The target is a DUF2188 domain-containing protein from Algoriphagus, or possibly one domain of it: MSTKDISGDLKKKFMESIEFHKDHVHVVEMSEGWVIKREGSKKTIQTASSQEAAMKAIHELKNVSKVYVHPKVGDISIEKME

The starting binder is a nanobody, numbered sequentially along its chain: QVQLVESGGGLVQPGGRLRLSCAASGFIDYIKGMQWYRQSPGTERELVAAILISNGETDYGDSVKGRFTISRDNAKTTVYLEMNSLKPEDTATYYCSAFLFIDDYWGRGTQVTVSS

Here is the predicted structure of the unmutated complex.
């Protein structure tokens, strides 16, 4: 017997329970540039043509204590804001 | 990057038991939650169990409540799925997933087959 799990709010309930750091920003390398996002949000704040351009744009944002860099290949790195 | 490696799958008879393991490595200190999904050919991937890392809270899909238990090693980021009273409809590839910041990371999956 094949049935769908119609309790499909499980993922949503789980995500609503997570505490995100609103002052952490993520810079994600995409196929044609970089995107800037707040932690926990799928919404793109801004795009940039390079990592350097993205970091420059982040310096103009309020309330940023950490920046996480997500390259397409390799490990996530952390850049502390001072 | 987080790497997830599932193990413990296999062939089991109806009414049987299995314990799946998911070992996380890499950028693991920031994992917010871990989950088990399953998928049979021709179907959508189904979330069956989830655990919050911060407080250990768990939740389950209706089809597995009372039969499956998600748990974790307190000192490590290894997550388990204990599956009891297995039925043929539990046959699927089981995937471990970890959520960090904005996206999920996925393992390669482990096959569970429930058949006489």
């Amino acid at each position: 017997m094949s049935t769908k799990d119609i309790s499909g709010d499980l993922k949503k309930k789980f995500m609503e329970s997570i505490e995100f750091h609103k002052d952490h920003v993520h810079v994600v390398e995409m196929s044609e540039g970089w995107v800037i996002k707040r932690e926990g949000s799928k919404k793109t704040i801004q795009t940039a043509s390079s990592q350097e351009a993205a970091m420059k744009a982040i310096h103009e944002l309020k309330n940023v204590s950490k920046v996480y860099v997500h390259p397409k290949v390799g490990d996530i790195s952390i850049e502390k804001m001072e | 990057q987080v790497q997830l490696v599932e193990s413990g799958g296999g062939l089991v008879q109806p009414g049987g038991r299995l314990r799946l393991s998911c070992a996380a490595s890499g950028f693991i200190d920031y994992i917010k939650g871990m989950q088990w999904y399953r998928q049979s050919p021709g179907t959508e991937r189904e979330l069956v169990a989830a655990i919050l890392i911060s407080n250990g809270e768990t939740d389950y899909g209706d089809s597995v409540k009372g039969r499956f238990t998600i748990s974790r090693d307190n000192a490590k980021t290894t997550v388990y799925l204990e599956m009891n009273s297995l039925k043929p409809e539990d046959t699927a590839t089981y995937y471990c997933s970890a959520f960090l910041f904005i996206d999920d990371y996925w393992g390669r999956g482990t096959q569970v087959t429930v058949s006489s």

The site has a helical side and a strand side. On the first, the binder covers target Leu10, Phe14 and Met15 and pairs acidic side chains with target Lys11 and Lys13. On the second, CDR1 and CDR3 reach target His26, Tyr68 and Ile78, plus nearby loop residues Glu39 and Ile76. All structures and changes in binding here come from computation, not measurement.

With Phe27Leu, Lys32Leu and Phe101Thr in place, predicted binding is far weaker than for the starting design, which remains the current lead. No reliable pose emerges. Threonine probably cannot fill the space Phe101 occupies against target His26, Glu39 and Tyr68, though the other edits also alter contact residues.

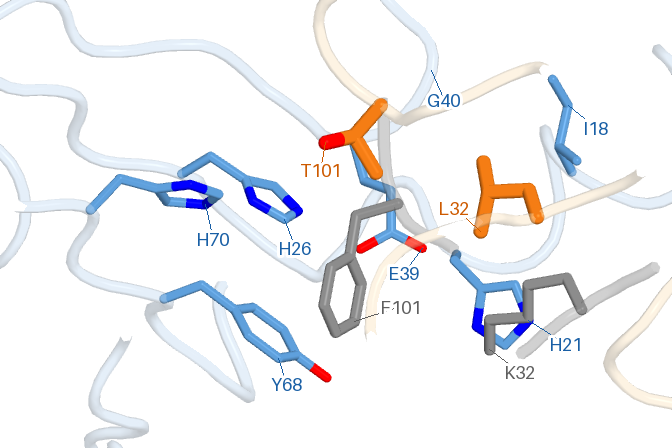
Phe101Thr and Lys32Leu near target Ile18, His26 and Tyr68, with old side chains gray, new ones orange and target residues blue. These views use one predicted model apiece and draw its polar contacts as dashes; the text goes by what most predictions agree on, which may be fewer bonds.

Carrying Leu52Ile and Phe99Tyr, the binder is expected to bind about as well, and neither edit is kept. Ile52 retains target Phe14 and Ser17, while Tyr99 holds target Met15, Ile18 and Phe20 and adds Phe14. Both substitutions seem tolerated.

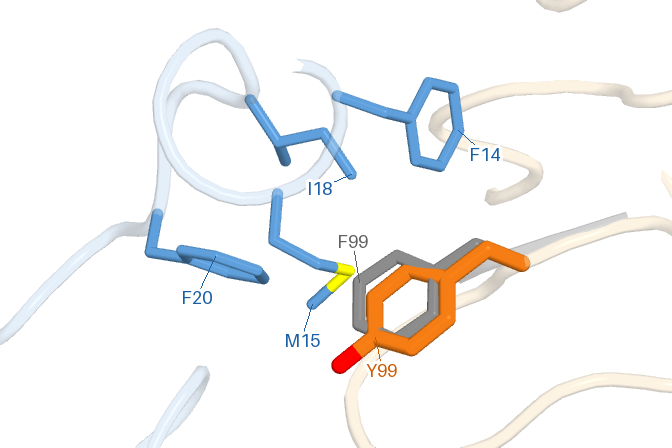
Phe99Tyr beside target Phe14, Met15, Ile18 and Phe20.

Versus the current lead, the Leu52Met, Phe101Tyr, Asp103Phe and Asp104Glu mutant is predicted to be the weaker binder. Its placement is uncertain. A hydroxyl at 101 may fit poorly, or the longer acid at 104 may disturb the salt bridge to target Lys11.

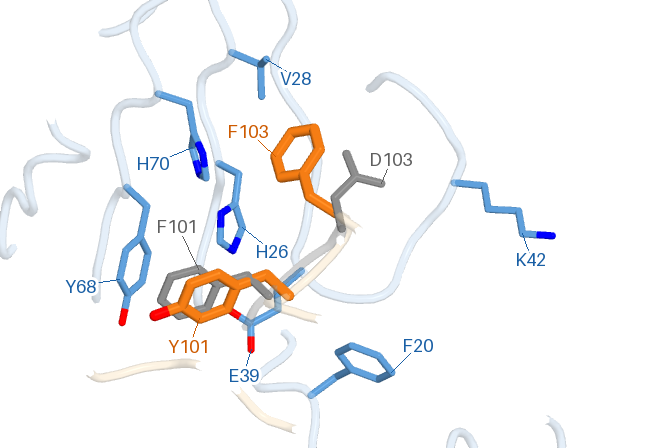
Phe101Tyr and Asp103Phe near target His26, Glu39 and His70.

With Tyr30Arg, Leu52Ile, Phe101Tyr and Asp103Leu, modelled binding is weaker. Tyrosine at 101 again accompanies an unsettled pose, but the binder also gives up the Tyr30 ring that lies against target Ile78, so the cause stays open.

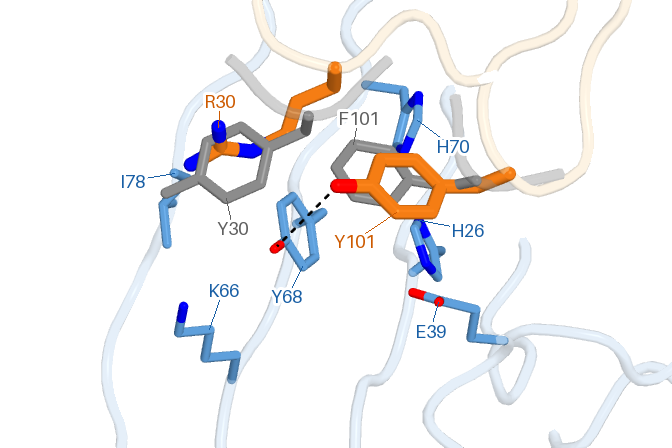
Phe101Tyr and Tyr30Arg near target His26, Tyr68 and Ile78.

Given Ile31Ala and Phe101Met, the binder is expected to bind better, and this mutant becomes the current lead. Met101 keeps target His26, Glu39 and Tyr68 but loses the backbone hydrogen bond to Gly40. Position 31 has no steady contact either way. The benefit may be indirect, as binder Lys32 gains a salt bridge to target Glu39 and a hydrogen bond to the Glu19 backbone.

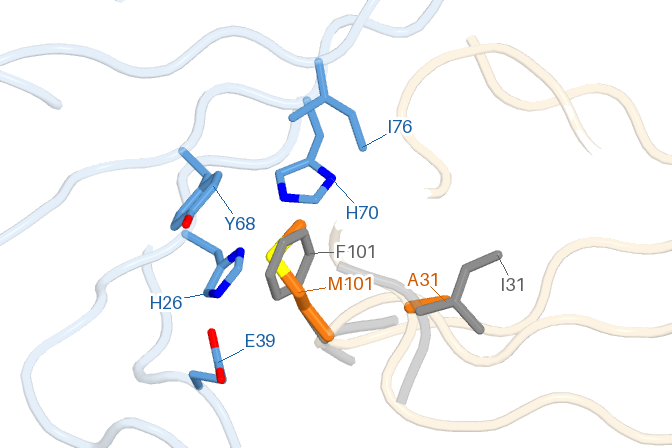
Phe101Met and Ile31Ala with target His26, Glu39 and Tyr68.

Against the current lead, the Asp59Gly and Phe99Trp mutant is computed to be much weaker. It finds no dependable pose. Glycine removes the acid that pairs with target Lys13, and tryptophan may be too bulky for the patch around target Met15.

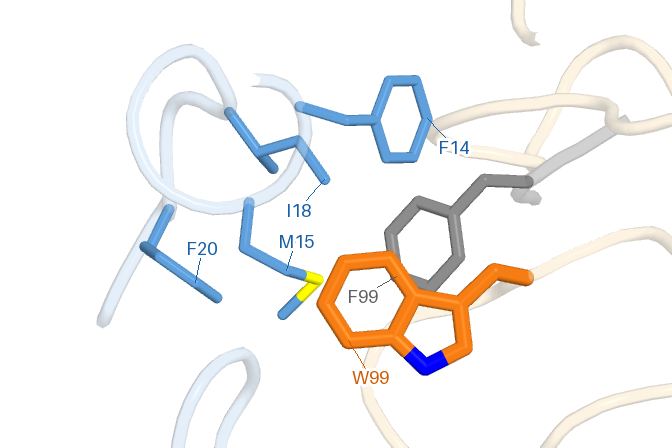
Phe99Trp beside target Phe14, Met15, Ile18 and Phe20.

With Gly33Tyr, Leu52Ile, Leu100Ile and Tyr105Ile in place, predicted binding is weaker. Gly33 only grazes target Phe14, and a ring there may crowd the helix, but the pose is too uncertain to show it.

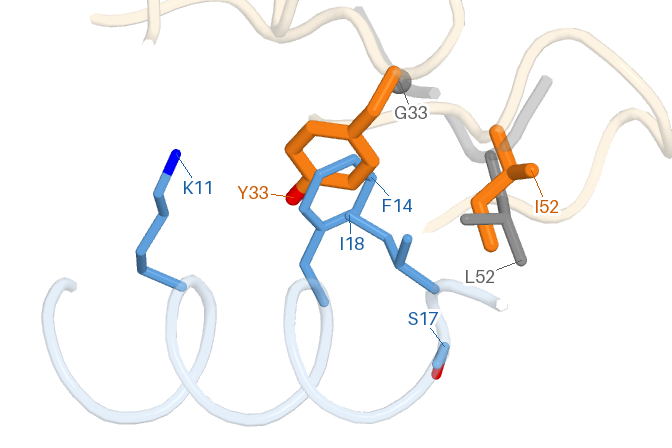
Leu52Ile and Gly33Tyr, overlaid on the earlier design's pose, near target Phe14, Ser17 and Ile18.

Carrying Lys32Arg, Leu52Ile and Met101Leu, the binder is expected to bind worse. Arg32 keeps the salt bridge to target Glu39 but drops the bond to the Glu19 backbone, and branched Leu101 no longer reaches Glu39. Preserving charge and hydrophobicity seems insufficient when shape changes.

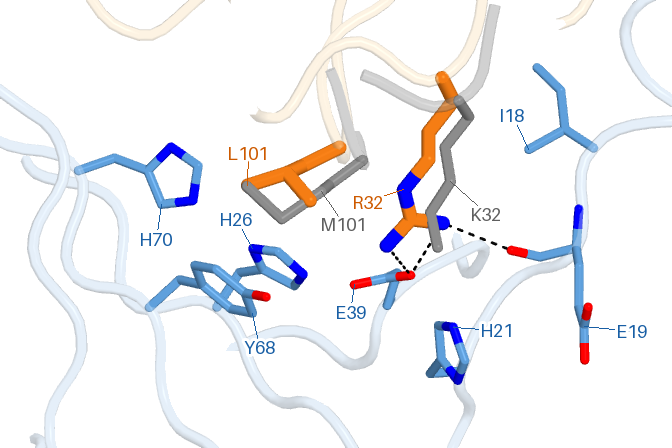
Met101Leu and Lys32Arg near target Glu19, His26 and Glu39.

Versus the current lead, the Ala50Tyr, Leu52Ile, Met101Phe and Asp103Gln mutant is predicted to be stronger, and all its edits carry forward. Where Ala50 meets only target Phe14, Tyr50 spans Leu10, Lys13 and Phe14. Phe101 rests against target His26, Tyr68 and Ile76, and Gln103 makes no lasting contact. Fuller coverage of the helix is a plausible reason, though it is not isolated.

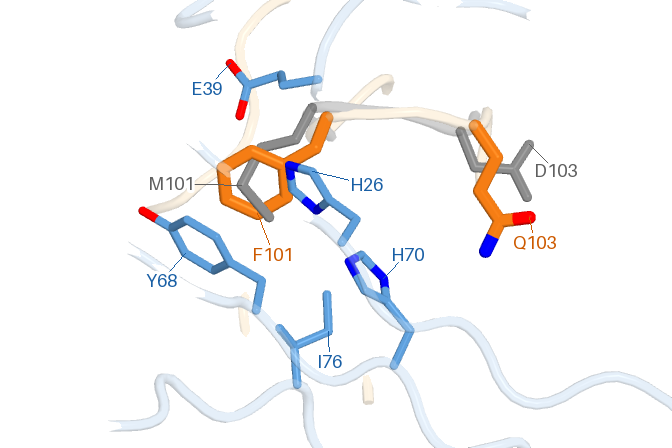
Met101Phe and Asp103Gln near target His26, Tyr68 and Ile76.

With Phe27Trp and Tyr30Asp, modelled binding is about the same, so the current lead stands. Trp27 hydrogen-bonds to the backbone of target Ile76 and picks up Ile78, which position 30 releases. The gain and loss may cancel.

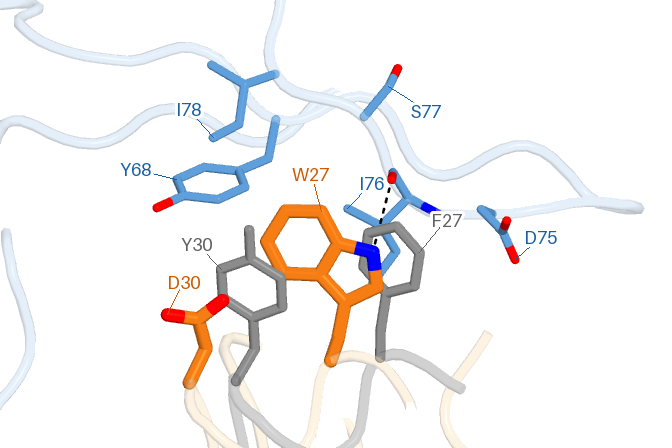
Phe27Trp and Tyr30Asp near target Tyr68, Ile76 and Ile78.

Given Phe27Trp, Tyr30Asp, Phe99Tyr and Tyr105Leu, the binder is expected to bind better and becomes the current lead. Asp30 now forms a salt bridge with target Lys66 and hydrogen bonds with Tyr68, while Trp27 has no steady partner. Tyr99 keeps the same hydrophobic patch, and Leu105 settles against target Ile76. Since the first two edits alone change little, those at 99 and 105 appear to matter, perhaps by letting CDR1 sit differently.

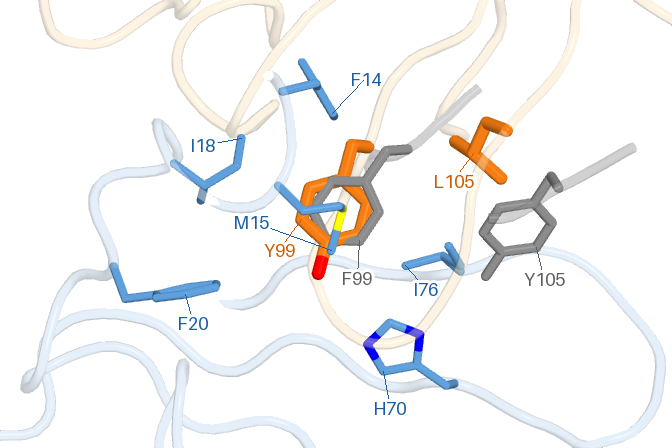
Phe99Tyr and Tyr105Leu with target Phe14, Phe20, His70 and Ile76.

Against the current lead, the Gly33Pro and Glu57Ser mutant is computed to be about equally good and is set aside. Proline makes fuller contact with target Phe14 and Ile18, possibly offset by binder Asp30 losing a hydrogen bond to target Tyr68. Position 57 just brushes target Ser17 in either form.

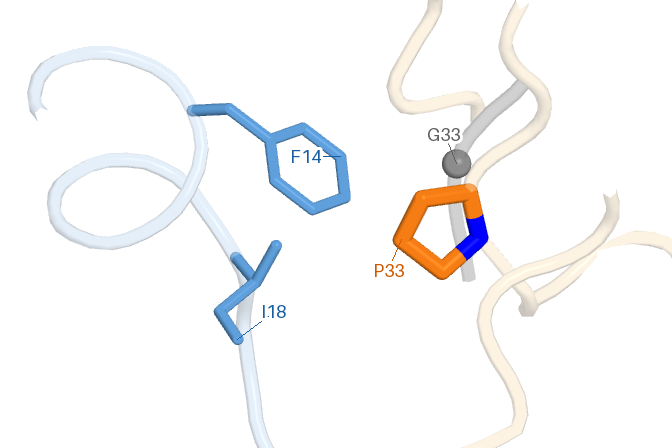
Gly33Pro beside target Phe14 and Ile18.

With Asp30Glu, Asp59Glu, Tyr99Asn and Gln103Lys in place, predicted binding is weaker. Both lengthened acids keep their salt bridges. The likelier costs are small, polar Asn99, which lets go of target Met15, Ile18 and Phe20, and Lys103, which loses the hydrogen bond that Gln103 now makes to target His70.

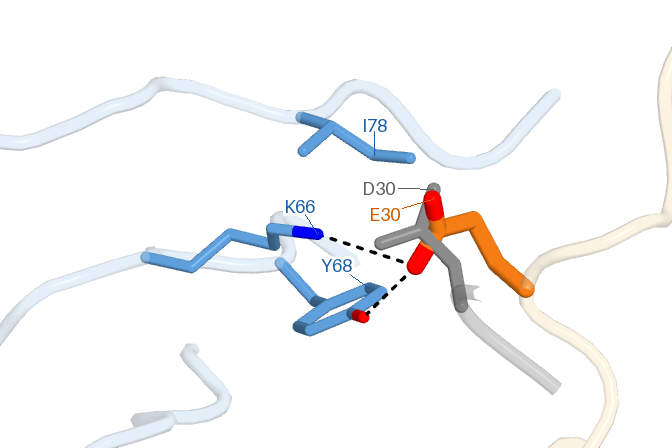
Asp30Glu beside target Lys66, Tyr68 and Ile78.

Carrying Ile51Tyr, Ile52Arg, Ser54Thr and Phe101Ile, the binder is expected to bind far worse. Arg52 adds hydrogen bonds to the target helix, but Thr54 loses target Glu19, and Ile101 loses target His26 and Gly40. The new polar contacts apparently cannot compensate.

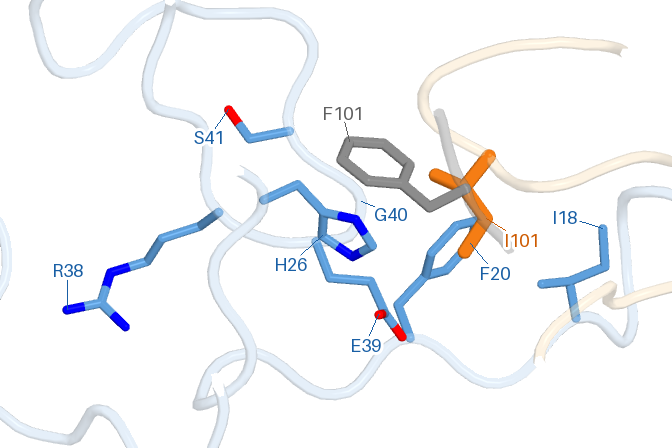
Phe101Ile among target Phe20, His26, Glu39 and Gly40.

Versus the current lead, the Asp30Glu, Phe101Ser and Ile102Leu mutant is predicted to be much weaker. Ser101 retains only target Glu39, Leu102 loses target Val28 and His70, and Glu30 no longer bonds to target Tyr68. Thinner CDR3 packing against the strands probably explains much of the drop.

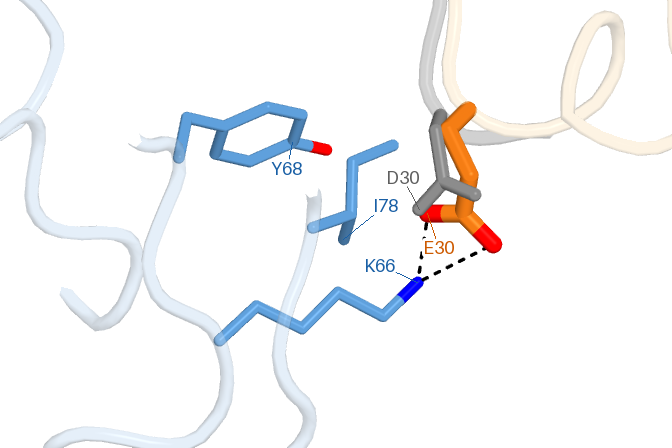
Asp30Glu with target Lys66, Tyr68 and Ile78.

With Ile28Thr, Asp29Phe and Gly33Pro, modelled binding is stronger, making this the current lead. Pro33 lies against target Phe14 and Ile18, while Thr28 and Phe29 only skim target Lys66 and Tyr68. Binder Trp27 gains target Tyr68 and Ile78, suggesting a reshaped CDR1. Proline brings no clear gain when paired with Glu57Ser, so it cannot be credited alone.

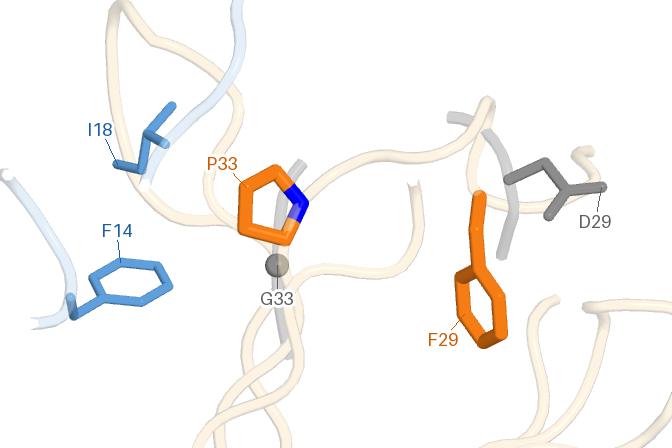
Gly33Pro and Asp29Phe with target Phe14 and Ile18.

Given Trp27Phe, Tyr50Ile and Phe101Asn, the binder is expected to bind far worse. No trustworthy pose results. Each edit shrinks or removes an aromatic contact, and asparagine seems a poor substitute for a ring lying against target Phe20, His26 and the Glu39 loop.

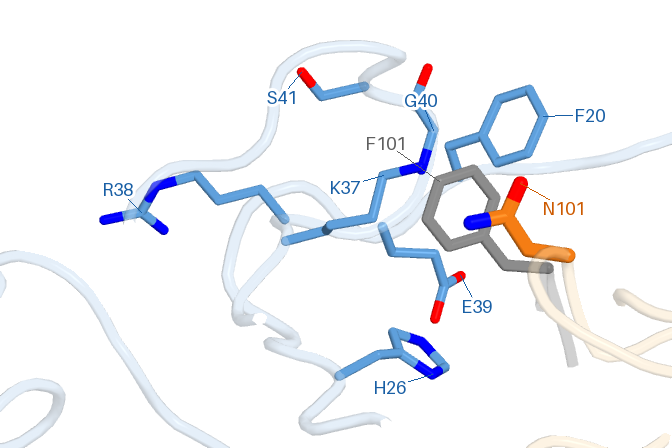
Phe101Asn among target Phe20, His26, Glu39 and Ser41.

Against the current lead, the Tyr50Lys and Ile102Asp mutant is computed to be far weaker. Its pose is unresolved. Lys50 may repel target Lys13, and Asp102 puts a charge where isoleucine covers target His26, Val28 and His70.

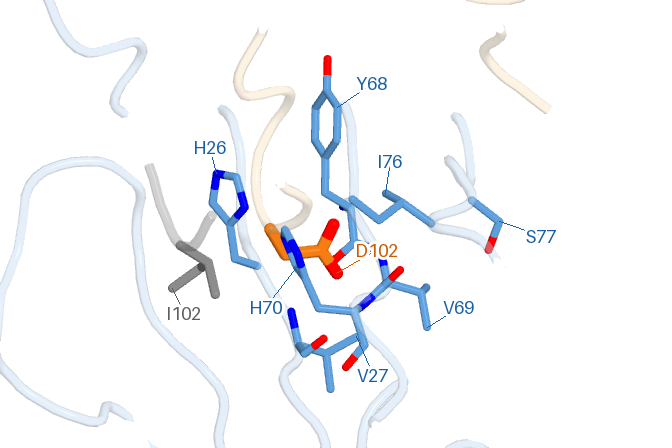
Ile102Asp, overlaid on the earlier design's pose, near target His26, Tyr68 and His70.

With Lys32Tyr, Tyr50Asp, Glu57His and Asp59Val in place, predicted binding is far weaker. The mutant cannot be placed reliably. It removes the charges that pair with target Glu39 and Lys13, along with the ring covering the helix, and any of these losses could contribute.

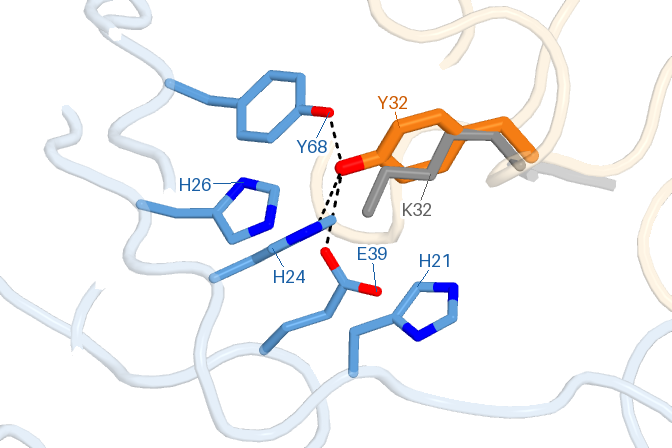
Lys32Tyr near target His24, Glu39 and Tyr68.

The best design overall is the lead that adds Ile28Thr, Asp29Phe and Gly33Pro. It also carries Phe27Trp, Tyr30Asp, Ile31Ala, Ala50Tyr, Leu52Ile, Phe99Tyr, Asp103Gln and Tyr105Leu. Its interface is modelled with confidence, and it is predicted to bind far better than the start.

Its sequence is: QVQLVESGGGLVQPGGRLRLSCAASGWTFDAKPMQWYRQSPGTERELVAYIIISNGETDYGDSVKGRFTISRDNAKTTVYLEMNSLKPEDTATYYCSAYLFIQDLWGRGTQVTVSS

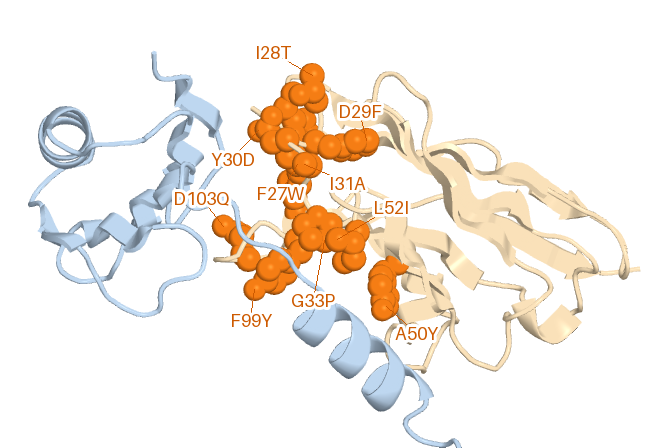
The whole final complex, with the target pale blue, the binder pale orange and side chains that differ from the start as orange spheres.

The predictions favor a binder with hydrophobic contact on both sides of the site and matched charges around it, though grouped edits make each preference an inference. On the helical side, they favor aromatic residues at binder 50 and 99, with Ile52 and Pro33 joining them around target Phe14. On the strand side, they favor phenylalanine or methionine at binder 101 and isoleucine at 102, against target His26 and its neighbors. The favored polar pairs are binder Asp30 with target Lys66, binder Lys32 with target Glu39, binder Asp59 with target Lys13, and binder Gln103 with target His70. The predictions weigh against small polar residues at binder 99 or 101, tryptophan at 99, tyrosine or branched side chains at 101, charges at 50 or 102, and removing the charges at 32 and 59.